The target is a nuclear transport factor 2 family protein: MTADRARDAEDRYAVADLANAYADALDRRAWDTLDDVFAADLTADYNGEYVLTGRDTVVAMIRSYLDPCGPTQHLLGNHRVTVDGDRAQLTVKMRVHHIGAGDRAALTYECFGWYHAEAVRTADGWRIAVWRQEVTAELGTRELFVGV

The starting binder is an antibody Fv: VH: EVQLQQSGPELVQPGASVKISCKTSGYTFTLYVMHWVKQSHGKSLEWIGGINIKKDTTSYKQSFKDKATLTVDKSSSTAYMELNSLTSEDSAVYYCATQQLDYWGQGTLVTVSA VL: DILLTQSPAILSVSPGERVSFSCRASQSVKIFLHWFQQRINGSPRLLIEYAFNRASGIPSRFSGSGSGTDFTLTINSVESEDIADYYCQQSFSSPYTFGSGTKLEIK

Predicted structure:
């Protein structure tokens, strides 16, 4: 393996792992770890429903749903990465299961689709600068999120 | 620079219809929702509905489902709202606004004569 | 429908004073609460999105806070150009709804 191919492989793994770190942070409610995943000036688009600018705003939106929620699992697969210098593109399939908390534990909501990302190389490593969720299917009910 | 330019004022008789246009520029029209909002004189703002151009779907506040019809012309980047069966209660300023409600048209005054 | 109750209906203050606008939702809207300014004969102008995030071009004297059901818009030093009506709006649940507004007057 040449040095150029080894460096490309490292970059592709690092960019792919940003999505894994996102999923882990959400499922563990490890919100401060998202500083190592998202760029501060992140732009995000959640299925055309929530279009947001700024990491703090995006994290606040996610927390408003997940902090009062019961167990969640963001399961990712089929990572595809292309690297061009200090920029990269990532697509990954997602399956996200949500279970309600407390009295809502019988309610579930599940979505299927993709995350699409643009990543940039910074002095501290790769960061997601553009994050887009595309939902292709849903099961269950969003009622577990209402009123909390 | 994002711009939303609405058609001019309308003076119409009760029972008539009007079609208000909202011509857009400075952003990718087909990727986002266009919202429509009513403001009666001296009153707050009331959301009428939105058209998701990407998904080709439309949502309406229940009270406007039989009153308003939202359409678009993708080739001219223009959104339309048609109001039917007008009454004096429909006299208002009508706005178009982008998905985040961050850009608004100048408003179109509709006056339904007595 | 989610009712947004703004209070007071009218605020009358002197230039340079700090002023706060209240908006209360009939049920949680999480952080999906936004603030608008409307000057006489003008279109609404987005000030604050998602409870606390200032929109592009909005002066730093404007700030927002709150989550769930209780929200506040603050102008830390009122200027004469701030004479306007102020509205809160929620985008958590369809239909989107607006508050009844608070009129800001300058003495």
């Amino acid at each position: 393996m040449t040095a150029d191919r080894a460096r490309d492989a490292e970059d592709r793994y690092a960019v792919a792992d940003l999505a894994n770190a996102y999923a882990d942070a959400l499922d563990r409610r490890a919100w401060d770890t998202l500083d190592d995943v998202f760029a501060a000036d992140l732009t995000a688009d959640y299925n055309g429903e929530y279009v947001l600018t700024g990491r703090d705003t995006v994290v606040a939106m996610i927390r408003s749903y997940l902090d009062p929620c019961g167990p969640t699992q963001h399961l990712l697969g089929n990572h595809r990465v292309t690297v061009d210098g200090d920029r990269a593109q990532l697509t990954v399939k997602m399956r996200v299961h949500h279970i309600g908390a407390g009295d809502r534990a019988a309610l579930t909501y599940e979505c299927f689709g993709w995350y699409h990302a643009e990543a940039v190389r910074t002095a501290d490593g790769w960061r997601i600068a553009v994050w887009r969720q595309e939902v292709t299917a849903e099961l269950g009910t969003r009622e577990l999120f209402v009123g909390v | 620079e994002v711009q939303l330019q609405q058609s001019g004022p309308e003076l119409v008789q009760p029972g008539a219809s009007v079609k208000i246009s909202c011509k857009t520029s400075g952003y990718t029209f087909t990727l986002y929702v266009m919202h429509w909002v009513k403001q009666s004189h001296g009153k707050s703002l009331e959301w009428i509905g939105g058209i998701n151009i990407k998904k080709d779907t439309t949502s309406y506040k229940q009270s406007f489902k039989d009153k308003a019809t939202l359409t678009v012309d993708k080739s001219s980047s223009t959104a339309y709202m048609e109001l039917n069966s007008l009454t004096s209660e429909d006299s208002a300023v009508y706005y178009c606004a982008t998905q985040q409600l961050d850009y608004w048209g100048q408003g179109t005054l509709v006056t339904v004569s007595a | 429908d989610i009712l947004l109750t703004q209070s007071p209906a009218i605020l009358s203050v002197s230039p340079g004073e700090r002023v706060s606008f209240s908006c209360r939702a009939s049920q949680s809207v999480k952080i999906f609460l936004h603030w608008f300014q409307q000057r006489i004969n003008g279109s609404p102008r987005l000030l604050i999105e998602y409870a606390f995030n200032r929109a592009s071009g909005i002066p730093s004297r404007f700030s927002g806070s709150g989550s769930g059901t209780d929200f506040t818009l603050t102008i830390n030093s009122v200027e004469s150009e701030d004479i306007a009506d102020y509205y809160c709006q929620q985008s958590f649940s369809s239909p989107y709804t607006f508050g009844s507004g608070t009129k800001l007057e300058i003495k």

The site spans a target strand (Tyr50 to Thr53), a helical surface (Asp56 to Tyr65), the loop residues Asn47 and Gly48, and the C-terminal stretch from Phe145 to Val148. At the start, light-chain CDR-L1 and CDR-L2 make most of the contacts, while heavy-chain CDR-H3 meets the strand. Numbering runs sequentially along each chain. Every structure and effect described here is computed, and none comes from a binding measurement. Each design is compared with the reference, the best design up to that point.

The first design carries light-chain p.Phe52Leu and p.Asn53Tyr, and predicted binding is greatly reduced. In the reference, CDR-L2 Phe52 rests against target Asp56, Thr57 and Ala60, while its neighbour Asn53 grazes target Thr53 and Thr57. The variant cannot be placed reliably; losing the flat ring or adding bulk beside it could be responsible.

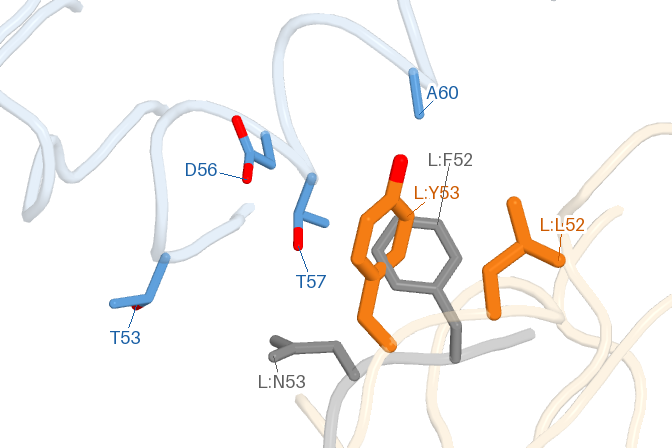
Light-chain p.Phe52Leu and p.Asn53Tyr, old side chains gray and new ones orange, with target Thr53, Asp56, Thr57 and Ala60 in blue. In every panel, a dashed line is a polar contact in that particular model; a bond that most other predictions lack is treated as absent in the text.

Heavy-chain p.Thr28Asp and p.Gln100Asn are predicted to strengthen binding greatly. Position 28, in CDR-H1, makes no lasting contact before or after. In CDR-H3, Asn100 keeps the hydrogen bond to the backbone of target Val51 but gives up glutamine's packing there. The shorter amide may fit better, though the contacts alone do not explain the gain. This design becomes the reference.

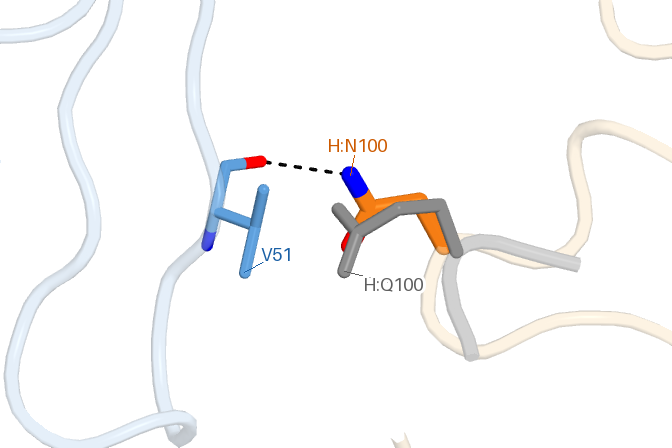
Heavy-chain p.Gln100Asn beside target Val51.

With heavy-chain p.Lys55Pro and light-chain p.Ile31Phe, the design is expected to be a much weaker binder. CDR-H2 Lys55 only brushes target Asn47 and Glu49, whereas CDR-L1 Ile31 nestles against target Ala60, Met61 and Ser64. No dependable complex emerges. Proline may distort its loop, or phenylalanine may crowd the helix.

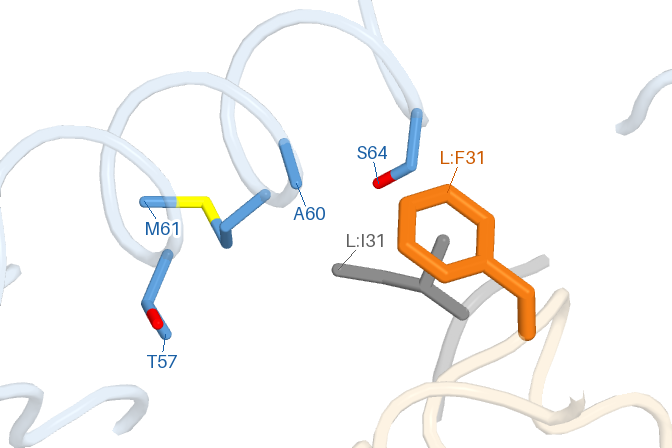
Light-chain p.Ile31Phe with target Thr57, Ala60, Met61 and Ser64.

Pairing heavy-chain p.Gln99Phe with light-chain p.Phe32Pro is predicted to be very harmful. CDR-H3 Gln99 hydrogen-bonds to the backbone of target Gly48, and CDR-L1 Phe32 lies against target Tyr50, Met61 and Tyr65. The new contacts are uncertain, but phenylalanine's side chain cannot hydrogen-bond as an amide does, and proline may reshape CDR-L1.

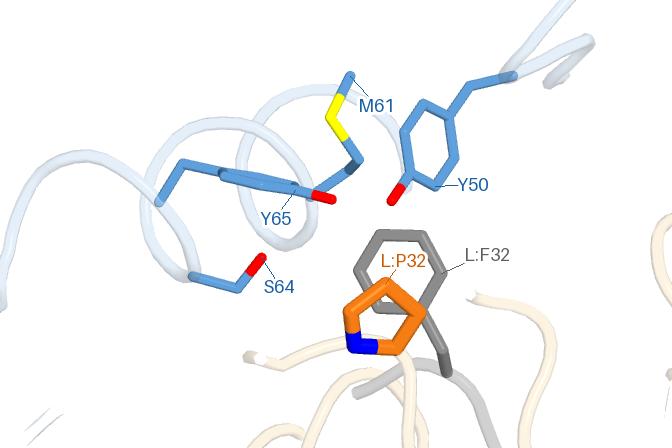
Light-chain p.Phe32Pro with target Tyr50, Met61, Ser64 and Tyr65.

Next come heavy-chain p.Tyr32His and light-chain p.Phe32Trp, which sharply reduce predicted binding. Heavy-chain Tyr32 normally leans on target Val51, and light-chain Phe32 on target Tyr50, Met61 and Tyr65. The variant has no clear binding mode. Histidine may offer too little nonpolar surface, or tryptophan may need too much room.

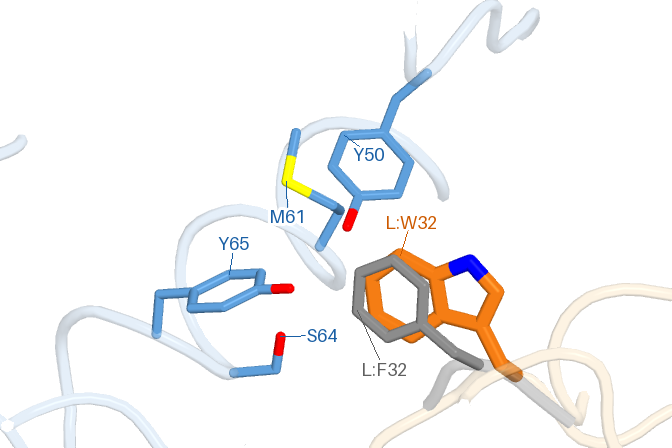
Light-chain p.Phe32Trp near target Tyr50, Met61, Ser64 and Tyr65.

Light-chain p.Ile31Phe and p.Tyr50Leu together are predicted to weaken binding severely. They disturb both Ile31's seat on the helix and the packing of light-chain Tyr50 against target Leu52 and Thr57, leaving the interface unresolved. Leucine may be unable to span strand and helix as the ring does.

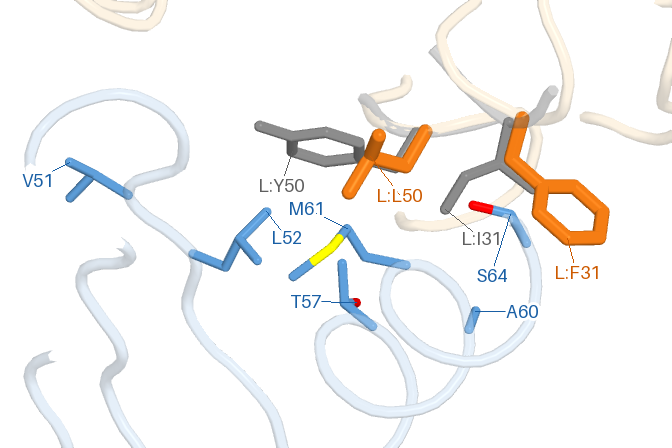
Light-chain p.Ile31Phe and p.Tyr50Leu overlaid on the reference pose, with target Leu52, Thr57, Ala60, Met61 and Ser64.

Heavy-chain p.Val33Ile with light-chain p.Asn53Ser is predicted to be helpful. In CDR-H1, the longer Ile33 just reaches target Gly48, where valine has no consistent contact. Light-chain Ser53 trades asparagine's hydrogen bond to target Thr57 for a light touch. These small shifts do not clearly account for the improvement. Both mutations join the reference.

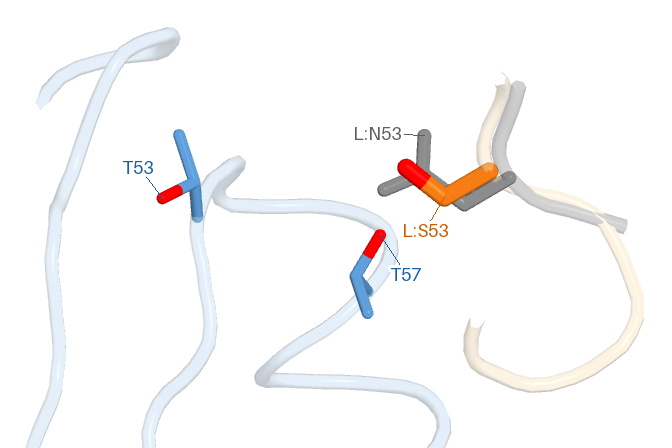
Light-chain p.Asn53Ser beside target Thr53 and Thr57.

Light-chain p.Ser28Asn and p.Tyr50Pro are expected to give a far weaker binder. In the reference, light-chain Ser28 touches target Gly147 and hydrogen-bonds to the backbone of target Val148, while light-chain Tyr50 covers target Leu52 and Thr57. The variant's placement is doubtful. Proline removes the ring and restricts the backbone, a plausible cause, though asparagine may contribute.

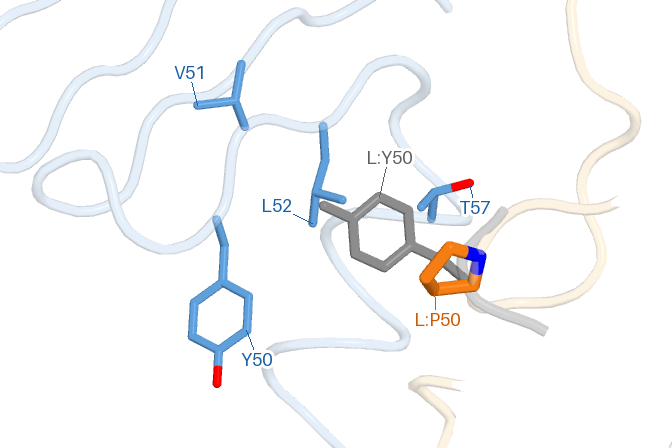
Light-chain p.Tyr50Pro with target Tyr50, Val51, Leu52 and Thr57.

After light-chain p.Phe32Leu and p.Phe52His, predicted binding is much reduced. The original rings engage separate target patches: Tyr50, Met61 and Tyr65 for the first, and Asp56, Thr57 and Ala60 for the second. Leucine stays hydrophobic while histidine adds polarity, but without a trustworthy complex neither can be singled out.

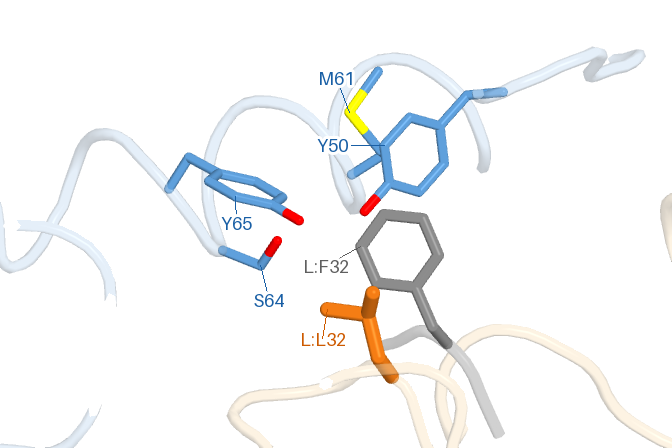
Light-chain p.Phe32Leu among target Tyr50, Met61, Ser64 and Tyr65.

Heavy-chain p.Lys55Phe and light-chain p.Lys30Ser are predicted to be strongly harmful. In the current reference, heavy-chain Lys55 hydrogen-bonds to the backbone of target Asn47. Light-chain Lys30 does likewise at target Ser64 and Phe145, and lies along target Ser64 and Tyr65. The replacements' contacts are unknown, but serine is probably too short for that reach, and phenylalanine lacks a side-chain donor.

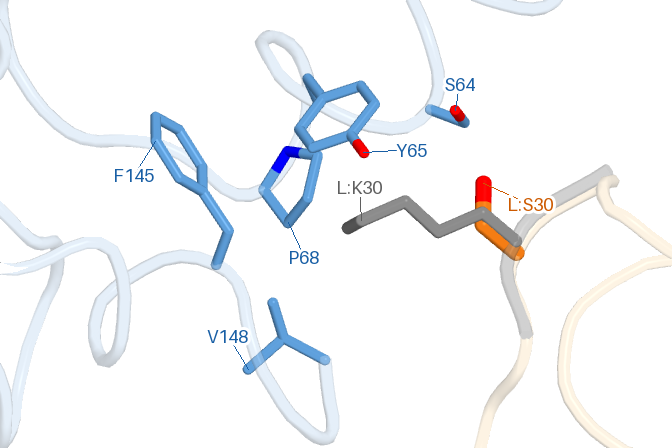
Light-chain p.Lys30Ser superimposed on the reference pose, with target Ser64, Tyr65, Phe145 and Val148.

Combining heavy-chain p.Asn100Ser with light-chain p.Phe52Leu is predicted to weaken binding greatly. At stake are Asn100's hydrogen bond to target Val51 and Phe52's packing on the helix, and no convincing arrangement replaces them. Both designs with light-chain Leu52 fare badly, which suggests, without isolating it, a need for the ring.

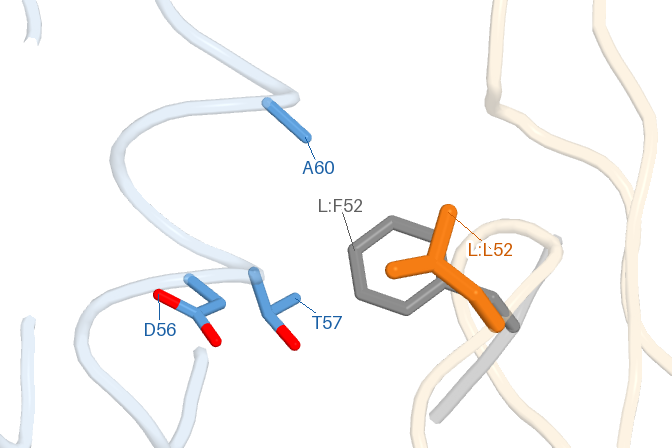
Light-chain p.Phe52Leu with target Asp56, Thr57 and Ala60.

The design with heavy-chain p.Tyr32His and light-chain p.Tyr50Asn is expected to be a much weaker binder. Heavy-chain His32 loses tyrosine's contact with target Val51, and light-chain Asn50 keeps target Thr57 but lets go of target Leu52. Smaller, more polar side chains apparently leave the strand's hydrophobic residues less well covered.

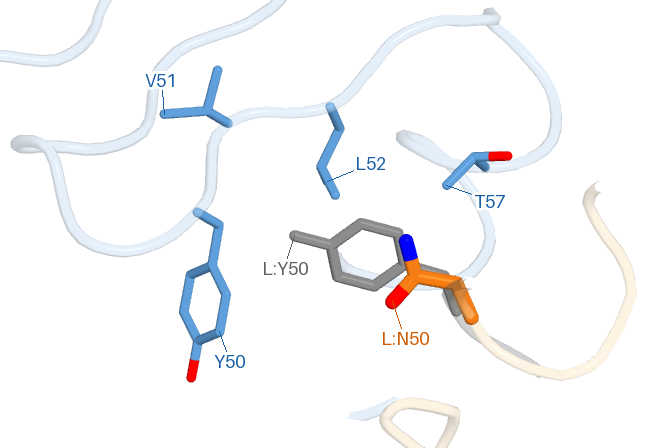
Light-chain p.Tyr50Asn near target Tyr50, Val51, Leu52 and Thr57.

Light-chain p.Phe32Tyr and p.Tyr50Pro are predicted to be very harmful. The first adds a hydroxyl to the ring facing target Tyr50, Met61 and Tyr65; the second removes the ring over target Leu52 and Thr57. The resulting geometry is uncertain. Proline is a natural suspect, since every design that replaces light-chain Tyr50 suffers.

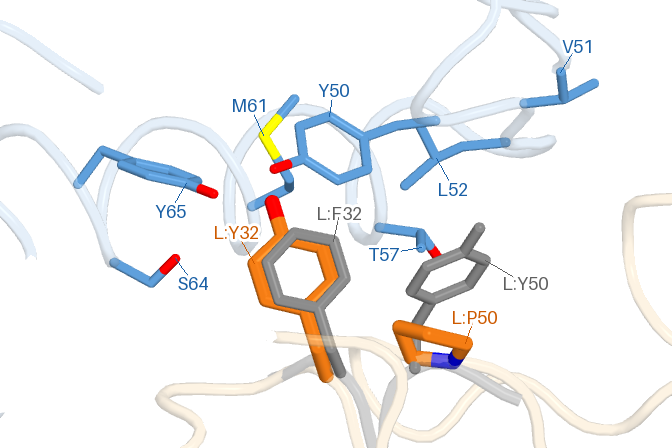
Light-chain p.Phe32Tyr and p.Tyr50Pro overlaid on the reference pose, with target Tyr50, Leu52, Thr57, Met61 and Tyr65.

With light-chain p.Gln27Ile and p.Ser28Thr, predicted binding is reduced. In CDR-L1, Ile27 loses glutamine's faint contact with target Val146. Thr28 only skims target Gly147 and lacks serine's hydrogen bond to the backbone of target Val148. Threonine retains a hydroxyl, but its extra methyl may turn that group away.

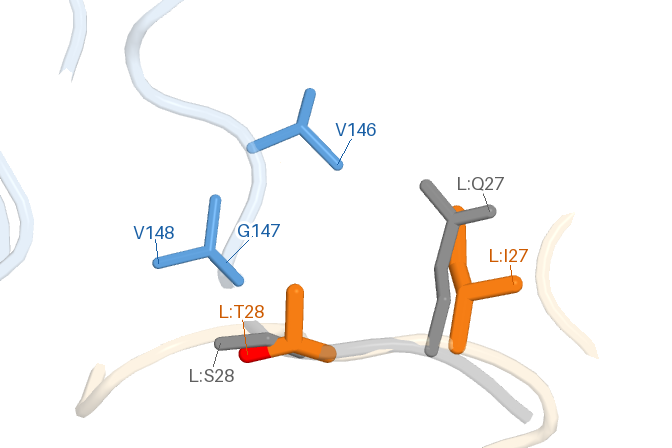
Light-chain p.Gln27Ile and p.Ser28Thr beside target Val146, Gly147 and Val148.

Heavy-chain p.Asn100Gln and light-chain p.Ser53Asn restore two starting residues and are predicted to weaken binding greatly. Yet Gln100 still hydrogen-bonds to the backbone of target Val51, and Asn53 regains its bond to target Thr57, so the contacts offer no explanation. The result implies that at least one of the shorter side chains matters in its own right.

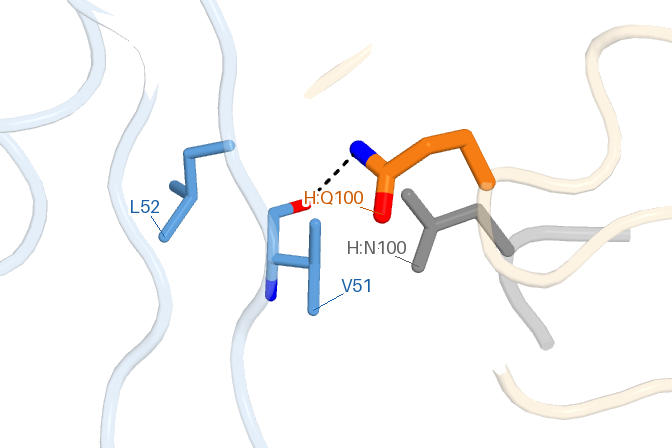
Heavy-chain p.Asn100Gln with target Val51 and Leu52.

Heavy-chain p.Thr30Ser and p.Lys54Arg are predicted to be harmless, leaving binding about unchanged. Position 30 has no persistent contact either way. CDR-H2 Lys54 sits near the like charge of target Arg132, whereas Arg54 forms a salt bridge with target Asp45. The cost of shedding water may offset that attraction. Neither mutation is kept.

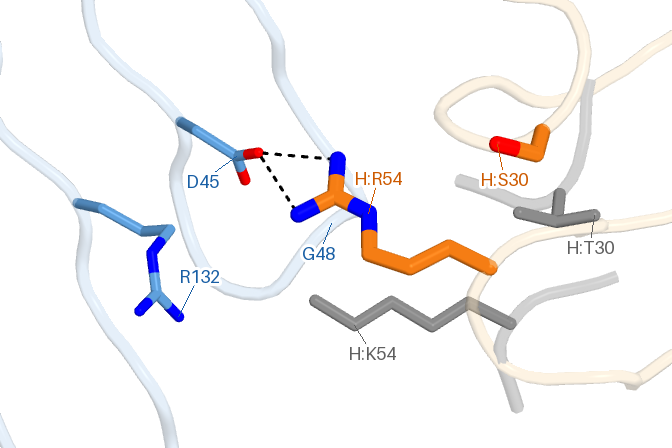
Heavy-chain p.Thr30Ser and p.Lys54Arg with target Asp45, Gly48 and Arg132.

With light-chain p.Phe32Ile and p.Tyr96His, predicted binding is improved. Ile32 stays against target Tyr50 but gives up phenylalanine's contacts with target Met61 and Tyr65. Position 96, in CDR-L3, has no stable target contact in either form. The contacts do not explain the gain; either mutation might let the loops settle more comfortably. Both are carried forward.

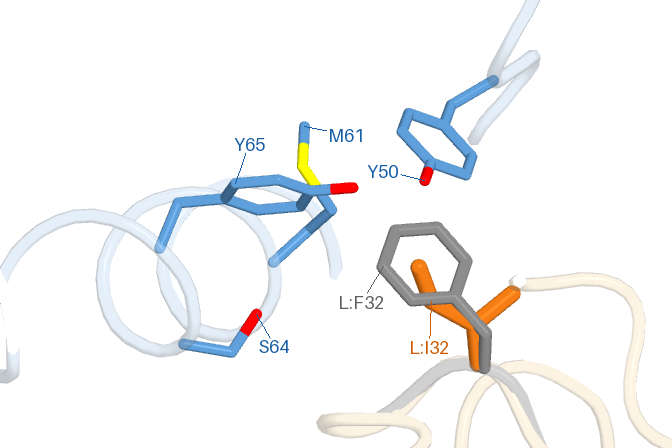
Light-chain p.Phe32Ile with target Tyr50, Met61, Ser64 and Tyr65.

This last design is the best overall and is expected to be a far stronger binder than the start, with a confidently modelled interface. It carries heavy-chain p.Thr28Asp, p.Val33Ile and p.Gln100Asn, and light-chain p.Phe32Ile, p.Asn53Ser and p.Tyr96His.

Its sequence is: VH: EVQLQQSGPELVQPGASVKISCKTSGYDFTLYIMHWVKQSHGKSLEWIGGINIKKDTTSYKQSFKDKATLTVDKSSSTAYMELNSLTSEDSAVYYCATQNLDYWGQGTLVTVSA VL: DILLTQSPAILSVSPGERVSFSCRASQSVKIILHWFQQRINGSPRLLIEYAFSRASGIPSRFSGSGSGTDFTLTINSVESEDIADYYCQQSFSSPHTFGSGTKLEIK

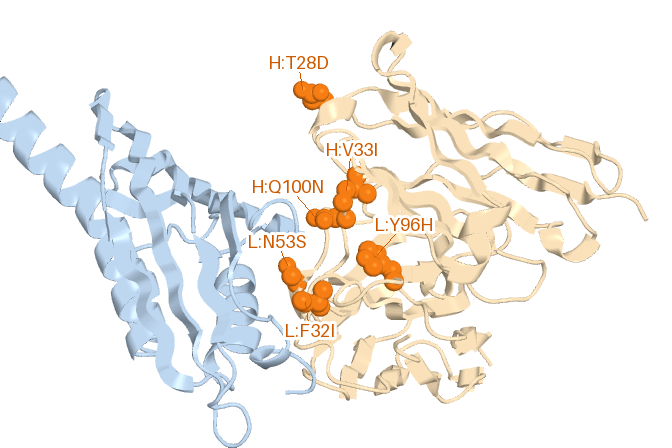
The whole final complex, with the target pale blue, the binder pale orange and side chains that differ from the start as orange spheres.

Against this target, the predictions favor hydrophobic packing by the light chain, flanked by hydrogen bonds to the target backbone. Light-chain Tyr50 and Phe52 supply aromatic faces for target Leu52 and the helix around Thr57. Light-chain Ile31 and Ile32 provide branched hydrophobic groups for the helix and target Tyr50, respectively, and light-chain Phe92 meets target Tyr65.

Among polar residues, the predictions favor a small light-chain Ser28 at target Val148, a long light-chain Lys30 reaching target Ser64 and Phe145, and a compact light-chain Ser53, which hydrogen-bonds to target Thr57 in the final model. The heavy-chain amides Gln99 and Asn100 engage the backbone of target Gly48 and Val51.

The predictions disfavor designs that put proline in contacting loops, replace the rings at light-chain 50 and 52 or heavy-chain 32, enlarge light-chain 31 or 32, or give up backbone hydrogen bonds. An added salt bridge or hydrogen bond does not guarantee a predicted gain. Because the mutations come in pairs, each single-position preference remains an inference.